The target is small ribosomal subunit protein uS19 from Synechococcus sp.

Target sequence: MGRSLKKGPFIADSLLRKLEKQNDNDDKSVIKTWSRASTILPMMIGHTIAVHNGKSHIPVFITEQMVGHKLGEFAPTRTFKGHIKDKKGGR

Starting nanobody binder, numbered sequentially along the chain: EVQLVESGGGVVQPGGSLRLSCAASGFTISDYNMYWYRQAAGIERELIASILSSGRTAYVDSVKGRFTISRDNSENTMYLQMNSLRAEDTGLYYCARAELPSSSRSTPLLGLPGYWGQGTLVTVSS

The predicted pose of the binder on its target:
């Protein structure tokens, strides 16, 4: 059985360009992205990347332990593990 | 019980300033990542600023240089200082707390907001 060659990590071009520009300027502004499939690279460490989960952008501060994971892993579509009903005020 | 109560919203002219407060109860504010979001009519809720349990802050480009997120751990309160306000800043401002404490070993969920206040309205009009 043949093995397929492993592809290199995917990163959306627009996200990469923003990261490169920010690193050149020593800028740590939040980067908004919809690219849940992008792989966290070492050059991202120390940035805050806000990843859209279908409802809102979830801020993810990138640490060394996250490298190699995909951004979408840190922006799940589920917001809690059980039912907690707001009696009032929940909007 | 975890509660977040925003205050300090109001009507202000363009170029003006407001300071929002988020009084927290039921938890120690410095143990969690905390956020400010805002929502204008017809637009999805937008992240604007974060303060990590470590005290590290981050801002979206649209508010960077004008807004400052901070906290006072002795008052268990987070703040958003908003300067140079624009009409585009009009909206309902929410504070939010991450679902899990920053010490949690569930690293993928650390940034996920789990608790929200009811919001305080900011109107910037000339």
């Amino acid at each position: 059985m043949g093995r397929s060659l492993k592809k290199g990590p995917f990163i959306a071009d627009s996200l990469l360009r923003k990261l490169e520009k920010q690193n050149d300027n020593d800028d740590k502004s939040v980067i908004k992205t919809w690219s849940r499939a992008s792989t966290i690279l070492p050059m991202m460490i120390g940035h805050t990347i806000a990843v859209h989960n279908g409802k809102s952008h979830i801020p993810v501060f990138i640490t060394e332990q996250m490298v190699g994971h995909k951004l979408g892993e840190f922006a799940p579509t589920r917001t809690f593990k059980g039912h907690i009903k707001d009696k009032k005020g929940g909007r | 019980e975890v509660q977040l109560v925003e205050s300090g919203g109001g009507v202000v002219q363009p170029g003006g300033s407001l300071r929002l407060s988020c009084a927290a109860s039921g938890f120690t504010i410095s143990d969690y990542n905390m956020y400010w979001y805002r929502q204008a009519a017809g637009i999805e809720r937008e992240l604007i600023a974060s303060i990590l349990s470590s005290g590290r802050t981050a801002y979206v480009d649209s508010v960077k240089g004008r807004f400052t997120i901070s906290r006072d751990n002795s008052e268990n309160t987070m703040y958003l200082q908003m300067n140079s306000l624009r009409a585009e800043d009009t909206g309902l401002y929410y504070c939010a707390r991450a679902e899990l404490p920053s010490s949690s070993r569930s690293t993928p969920l650390l940034g996920l907001p789990g608790y929200w206040g009811q919001g305080t309205l900011v109107t910037v009009s000339s």

All structures and binding effects here are computed by a model, not measured.

The first mutant is L52V, in the binder's CDR2 loop, where leucine rests against target F61. Predicted affinity for the target worsens. The model cannot place this mutant with confidence, so its contacts are unknown. Valine is shorter and branches closer to the backbone, and it may cover the aromatic ring less well. The starting design remains the incumbent, the best so far and the base for the next mutation.

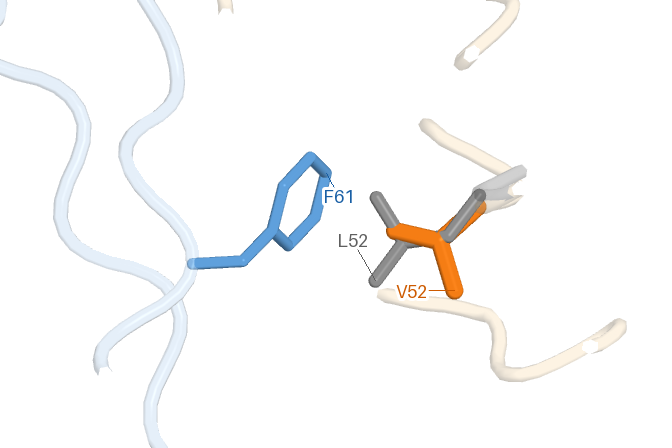
L52V beside target F61, with the old side chain in gray, the new one in orange and target residues in blue. Dashes in these pictures mark polar contacts in a single prediction; a bond that most other predictions lack is treated as absent in the text.

R56E reverses the charge of another CDR2 residue that lies against target F61. The predicted effect on binding is strongly unfavorable. No reliable binding geometry emerges. Arginine can lay its long chain and flat, positive tip on an aromatic ring, and glutamate is probably a poor substitute.

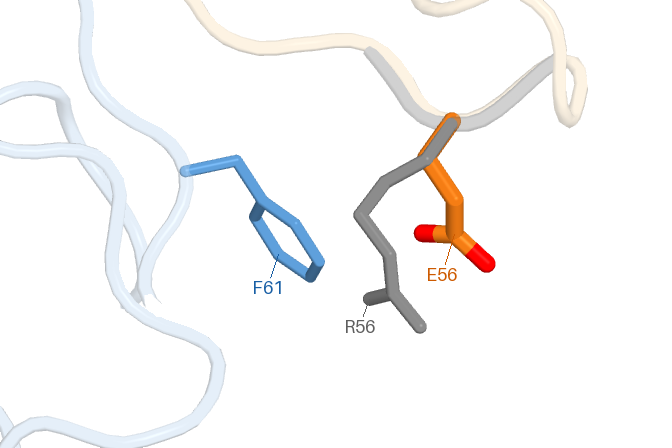
R56E laid onto the earlier design's pose, with target F61.

L112W enlarges a CDR3 leucine that contacts target I58 and P76. The modelled interaction loses strength against the incumbent. The binder's placement is uncertain, but the double ring of tryptophan may be too broad for this spot.

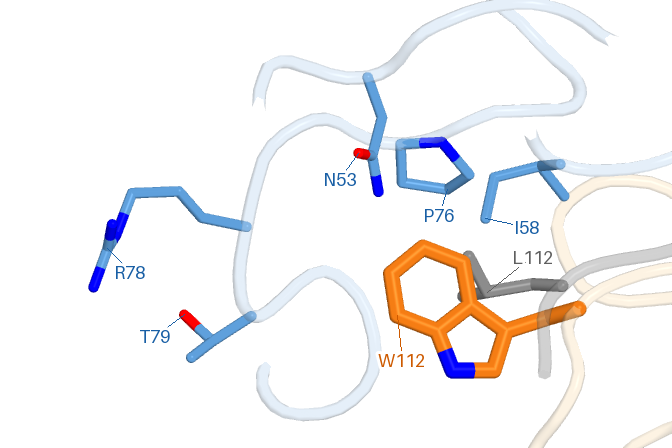
L112W with target N53, I58, P76, R78 and T79.

Y35W replaces the CDR1 tyrosine that sits on target P59. With this mutation, predicted binding appears greatly diminished. The model settles on no dependable arrangement. Aromatic rings often stack well on proline, so the loss suggests that the ring's size and shape also matter here.

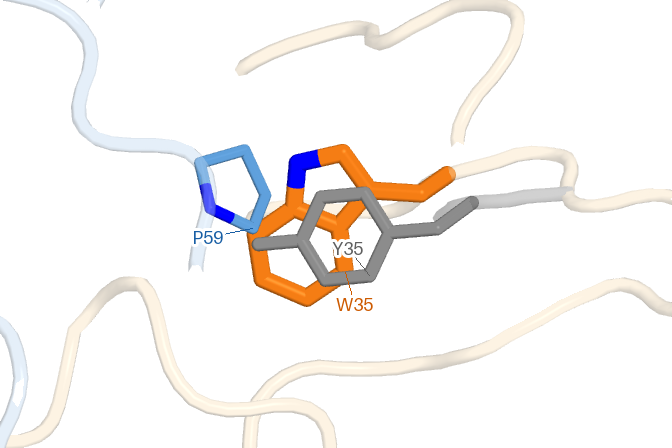
W35 in the Y35W mutant, with target P59.

A58L lengthens a small CDR2 side chain that touches target T48. The computed binding call is a loss. The complex is too uncertain to read contacts from. Since alanine already reaches the target, there may be little room for leucine.

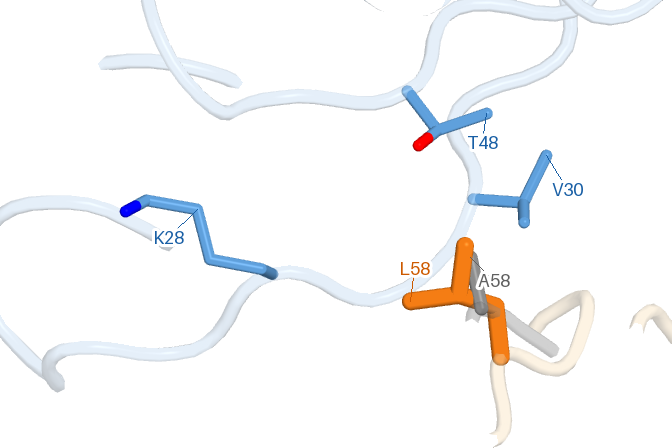
A58L with target K28, V30 and T48.

Y35F removes only the hydroxyl from the CDR1 ring on target P59. Predicted affinity worsens. There is no trustworthy pose to inspect. The penalty is smaller than with tryptophan, which suggests that a single ring suits the site and that the hydroxyl adds something, although no hydrogen bond from it to the target is seen.

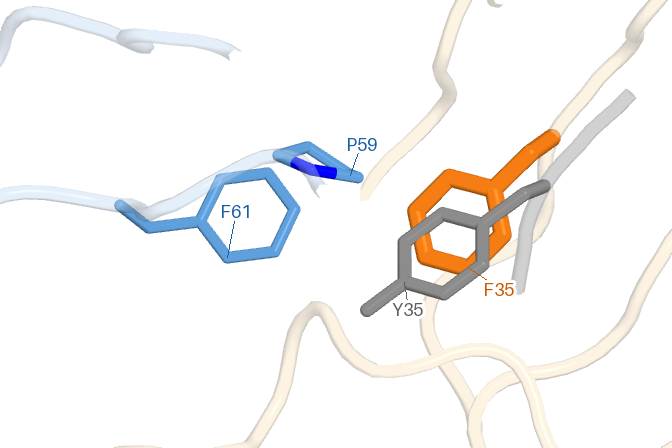
Y35F with target P59 and F61.

L112Y puts tyrosine in place of the CDR3 leucine on target I58 and P76. Evaluated for binding, it receives a favorable prediction. Y112 keeps both contacts and also reaches target T79, plausibly because a flat single ring spans more surface without the breadth of tryptophan. Elsewhere, binder A58 loses its packing against target T48, as does binder P108 against target F74. L112Y is carried forward in the new incumbent.

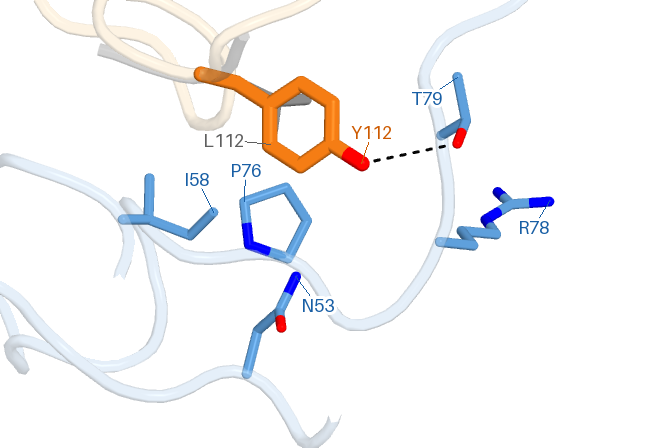
L112Y with target N53, I58, P76, R78 and T79.

Y112Q exchanges that tyrosine, which lies across target I58, P76 and T79, for a flexible amide. The predicted interaction is weaker than the incumbent's. Q112 only grazes the same residues, so a polar tip without the ring seems insufficient to cover this patch.

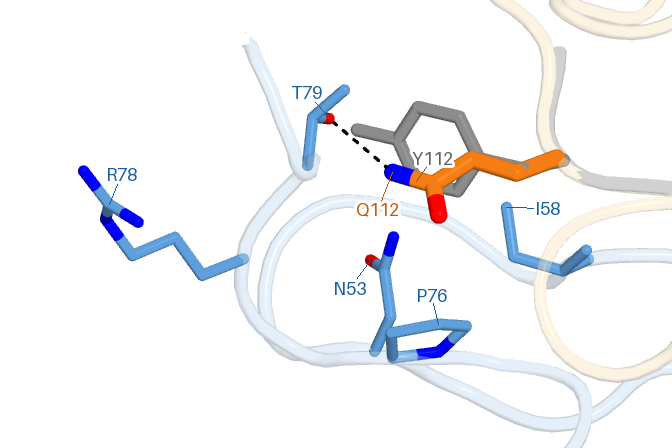
Y112Q with target N53, I58, P76, R78 and T79.

E99R reverses the charge of a CDR3 glutamate that leans on target F80 in the starting complex. In its presence, modelled binding appears sharply diminished. The mutant has no well-defined position on the target. The target's tail beyond F80 is rich in basic residues, so an added positive charge may be repelled.

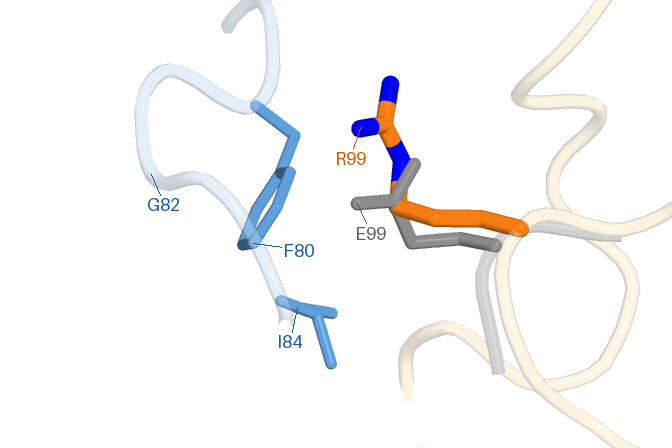
E99R with target F80, G82 and I84.

Y112A trims the CDR3 ring on target I58, P76 and T79 to a methyl group. The predicted binding call is a loss. A112 makes only a faint contact with I58. As with glutamine, lost packing is the likely cause, and the incumbent keeps Y112.

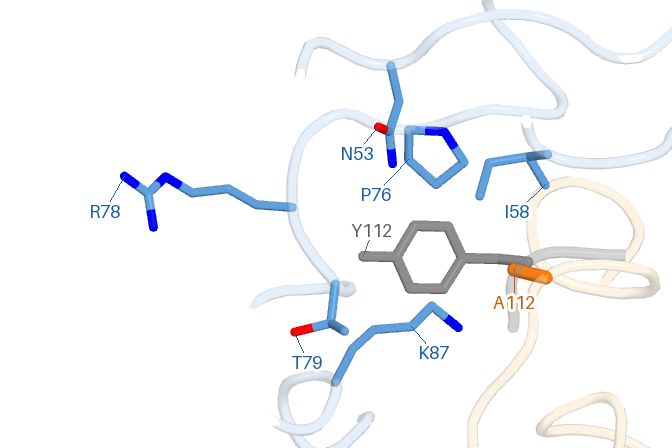
Y112A with target N53, I58, P76, R78, T79 and K87.

P108K changes a CDR3 proline that, in the incumbent, merely brushes target E73, F74, A75 and P76. Predicted affinity improves. K108 forms a salt bridge with E73 and packs against F74, both in a target helix. Lysine probably suits this pair because its charged end meets the acid while its hydrocarbon stem meets the ring. The incumbent now carries P108K and L112Y.

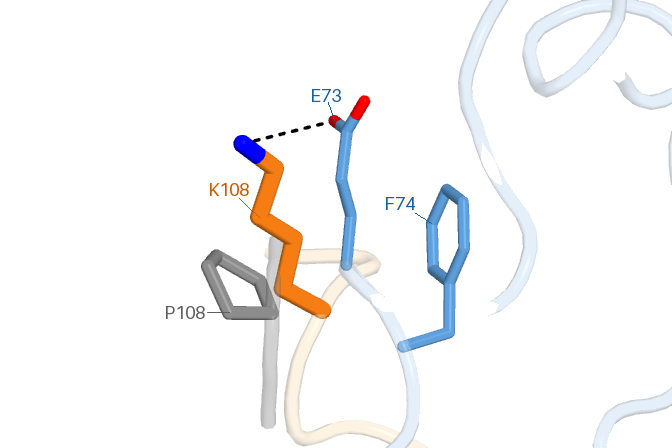
P108K with target E73 and F74.

Y115D replaces a CDR3 tyrosine that has no persistent contact with the target. The computed effect on binding is strongly unfavorable. D115 has no lasting contact either, and binder R56 loses a hydrogen bond to the backbone of target G46. Contacts at the mutated position do not explain the drop, though the tyrosine might help hold CDR3 in shape.

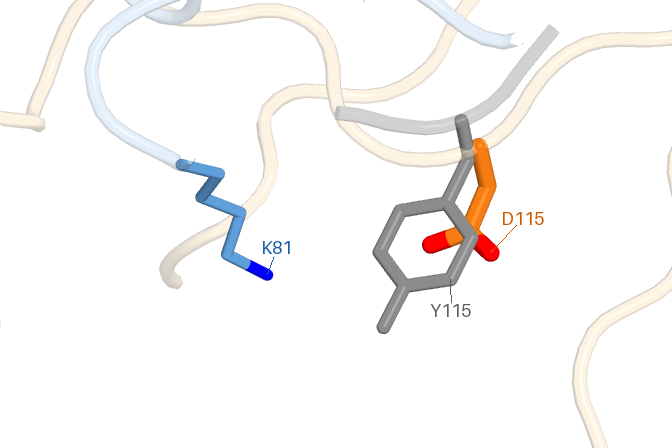
Y115D with target K81.

Y35M swaps the CDR1 ring on target P59 for a flexible, nonpolar chain. The modelled interaction loses a great deal of strength against the incumbent. No convincing complex is predicted. Methionine's large penalty, beside the milder one for phenylalanine, suggests that hydrophobicity alone cannot replace a ring of the appropriate size.

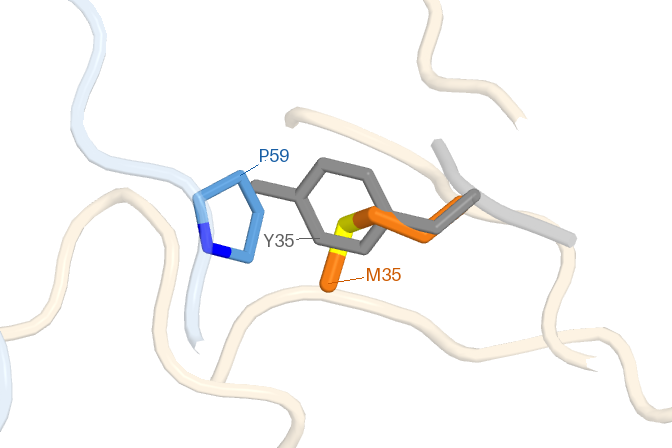
Y35M with target P59.

R56W alters the CDR2 arginine that currently contacts target F61, hydrogen bonds to the backbone of target G46 and sits near the like charge of target K28. Predicted binding appears much diminished. The resulting pose is unreliable. Any relief of repulsion seems outweighed, and as glutamate also fares badly, the site may depend on arginine's combination of reach, flexibility and hydrogen bond donors.

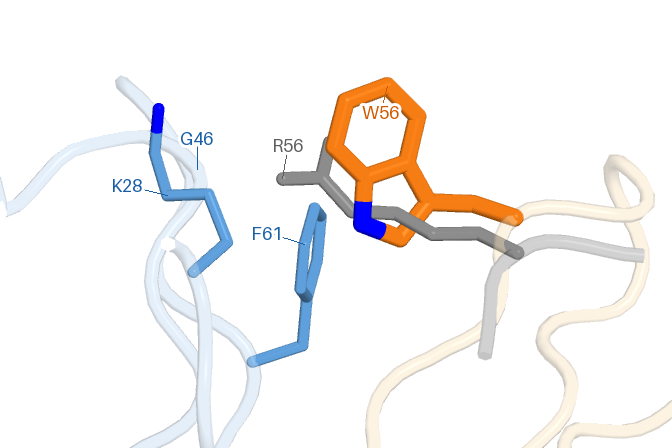
R56W with target K28, G46 and F61.

L109D introduces an acid where a CDR3 leucine nestles against target P76 and F80. The computed binding call is a large loss. D109 hardly reaches P76, and binder K108 no longer packs against target F74. Binder Y112 gains a hydrogen bond to the backbone of target T79, but this does not compensate. A short, charged group that prefers water is probably a poor match for this nonpolar patch.

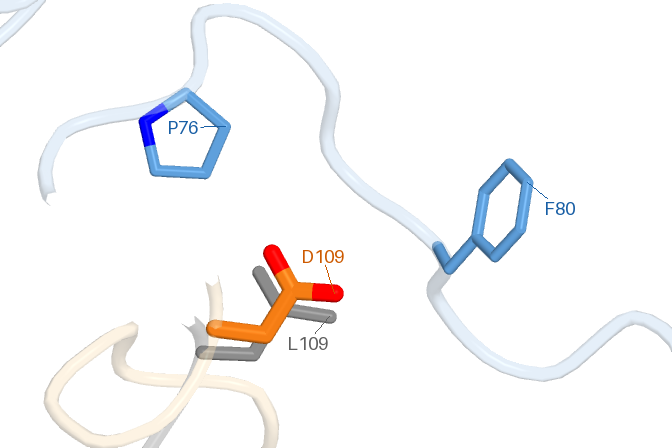
L109D with target P76 and F80.

Y35D places aspartate at the CDR1 position that covers target P59. Predicted affinity worsens greatly. The model gives no firm placement. Aspartate offers the proline no ring to stack on, and burying its charge is likely to be costly.

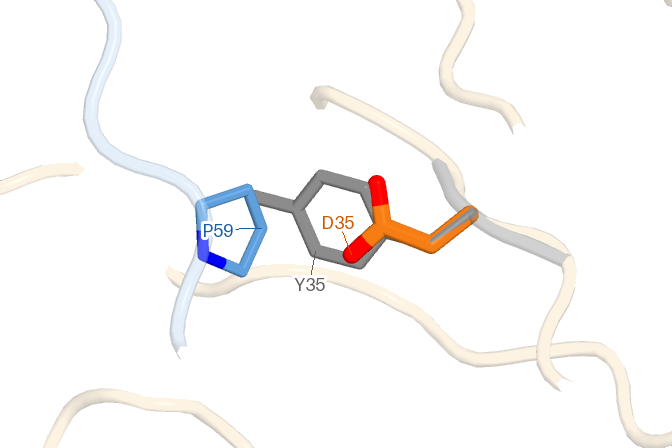
Y35D laid onto the earlier design's pose, with target P59.

L52A cuts back the CDR2 leucine on target F61. The prediction for binding is strongly unfavorable. A52 still touches F61, and binder N33 and S50 now meet that ring too. However, binder E44 loses its hydrogen bond and packing with target H52, and binder L109 comes off target F80. The binder may shift to fill the gap left by leucine, at the expense of distant contacts.

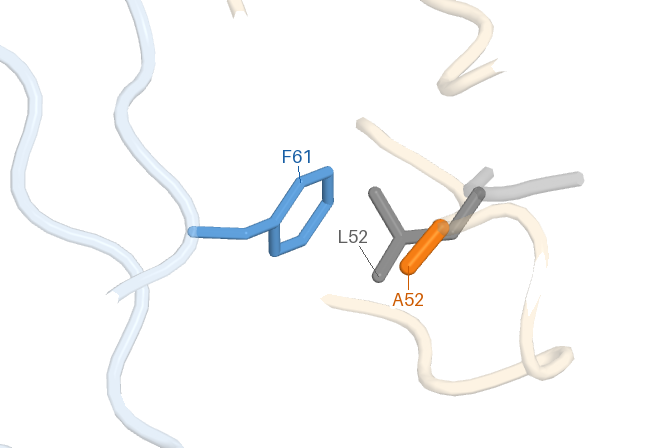
L52A with target F61.

T107I changes a CDR3 threonine that only skims target Q65, M66 and F74. The modelled interaction gains strength over the incumbent. I107 packs against Q65 and F74, and binder R56 is no longer close to the positive charge of target K28. Isoleucine keeps threonine's branched shape while adding nonpolar surface, which probably fills the space beside these helical residues better. T107I joins P108K and L112Y in the incumbent.

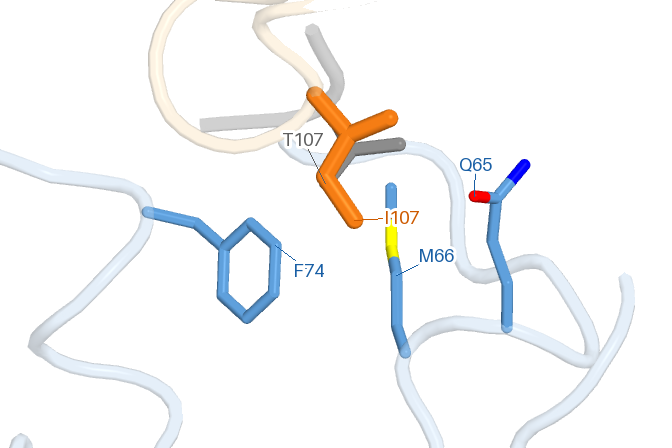
T107I with target Q65, M66 and F74.

L52E puts a charged side chain in place of the CDR2 leucine on target F61. With it, predicted binding appears diminished. E52 retains the F61 contact, and binder V60 gains one with target K32. Glutamate's stem may stand in for part of the leucine, which would explain why it costs less than alanine, but its carboxylate is likely a poor partner for the ring. The incumbent is unchanged.

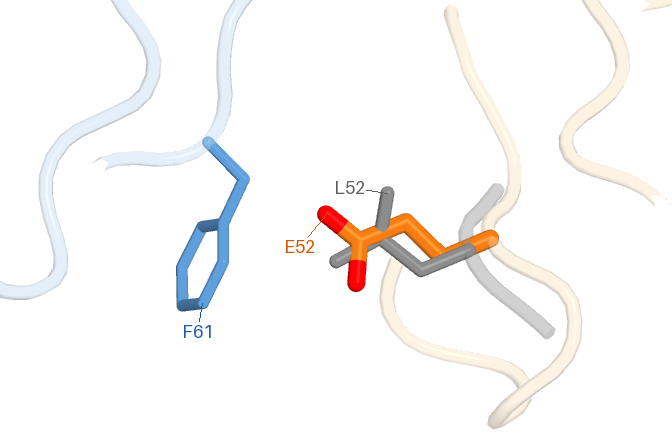
L52E with target F61.

The best design overall carries T107I, P108K and L112Y. It is predicted to bind far better than the start, and its interface is modelled with confidence.

Final sequence: EVQLVESGGGVVQPGGSLRLSCAASGFTISDYNMYWYRQAAGIERELIASILSSGRTAYVDSVKGRFTISRDNSENTMYLQMNSLRAEDTGLYYCARAELPSSSRSIKLLGYPGYWGQGTLVTVSS

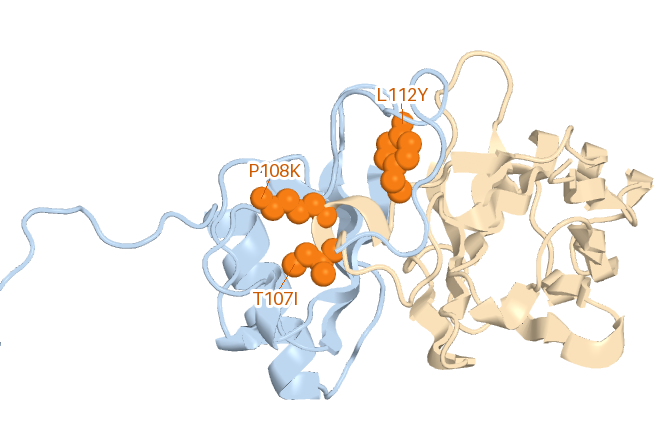
The whole final complex, with the target in pale blue, the binder in pale orange and the side chains of I107, K108 and Y112 as orange spheres.

The predictions favor a binder whose CDR3 covers the target surface around I58, F74 and P76 with well-fitted side chains. That means a branched hydrophobe at binder position 107 for target Q65 and F74, lysine at 108 for target E73 and F74, leucine at 109 for target P76, and tyrosine at 112 across target I58, P76 and T79. They also favor keeping binder E99 and Y115. Both lie against target K81 in the final complex, where E99 also hydrogen bonds to target T79 and the K81 backbone.

Outside CDR3, the preferred binder residues are Y35 on target P59, L52 and R56 on target F61, and alanine over leucine at 58. Other contacts appear in both the starting and final models but are untested by mutation. These include salt bridges from binder E46 and K64 to target K32 and D27, respectively, and hydrogen bonds from binder Y37, E44 and Y59 to target H57, H52 and V30.

The predictions disfavor acidic side chains at binder positions 35, 52, 56, 109 and 115, arginine at 99, and shrinking the residues at 52 and 112. Bulk alone is no remedy, since tryptophan lowers predicted binding at 35, 56 and 112.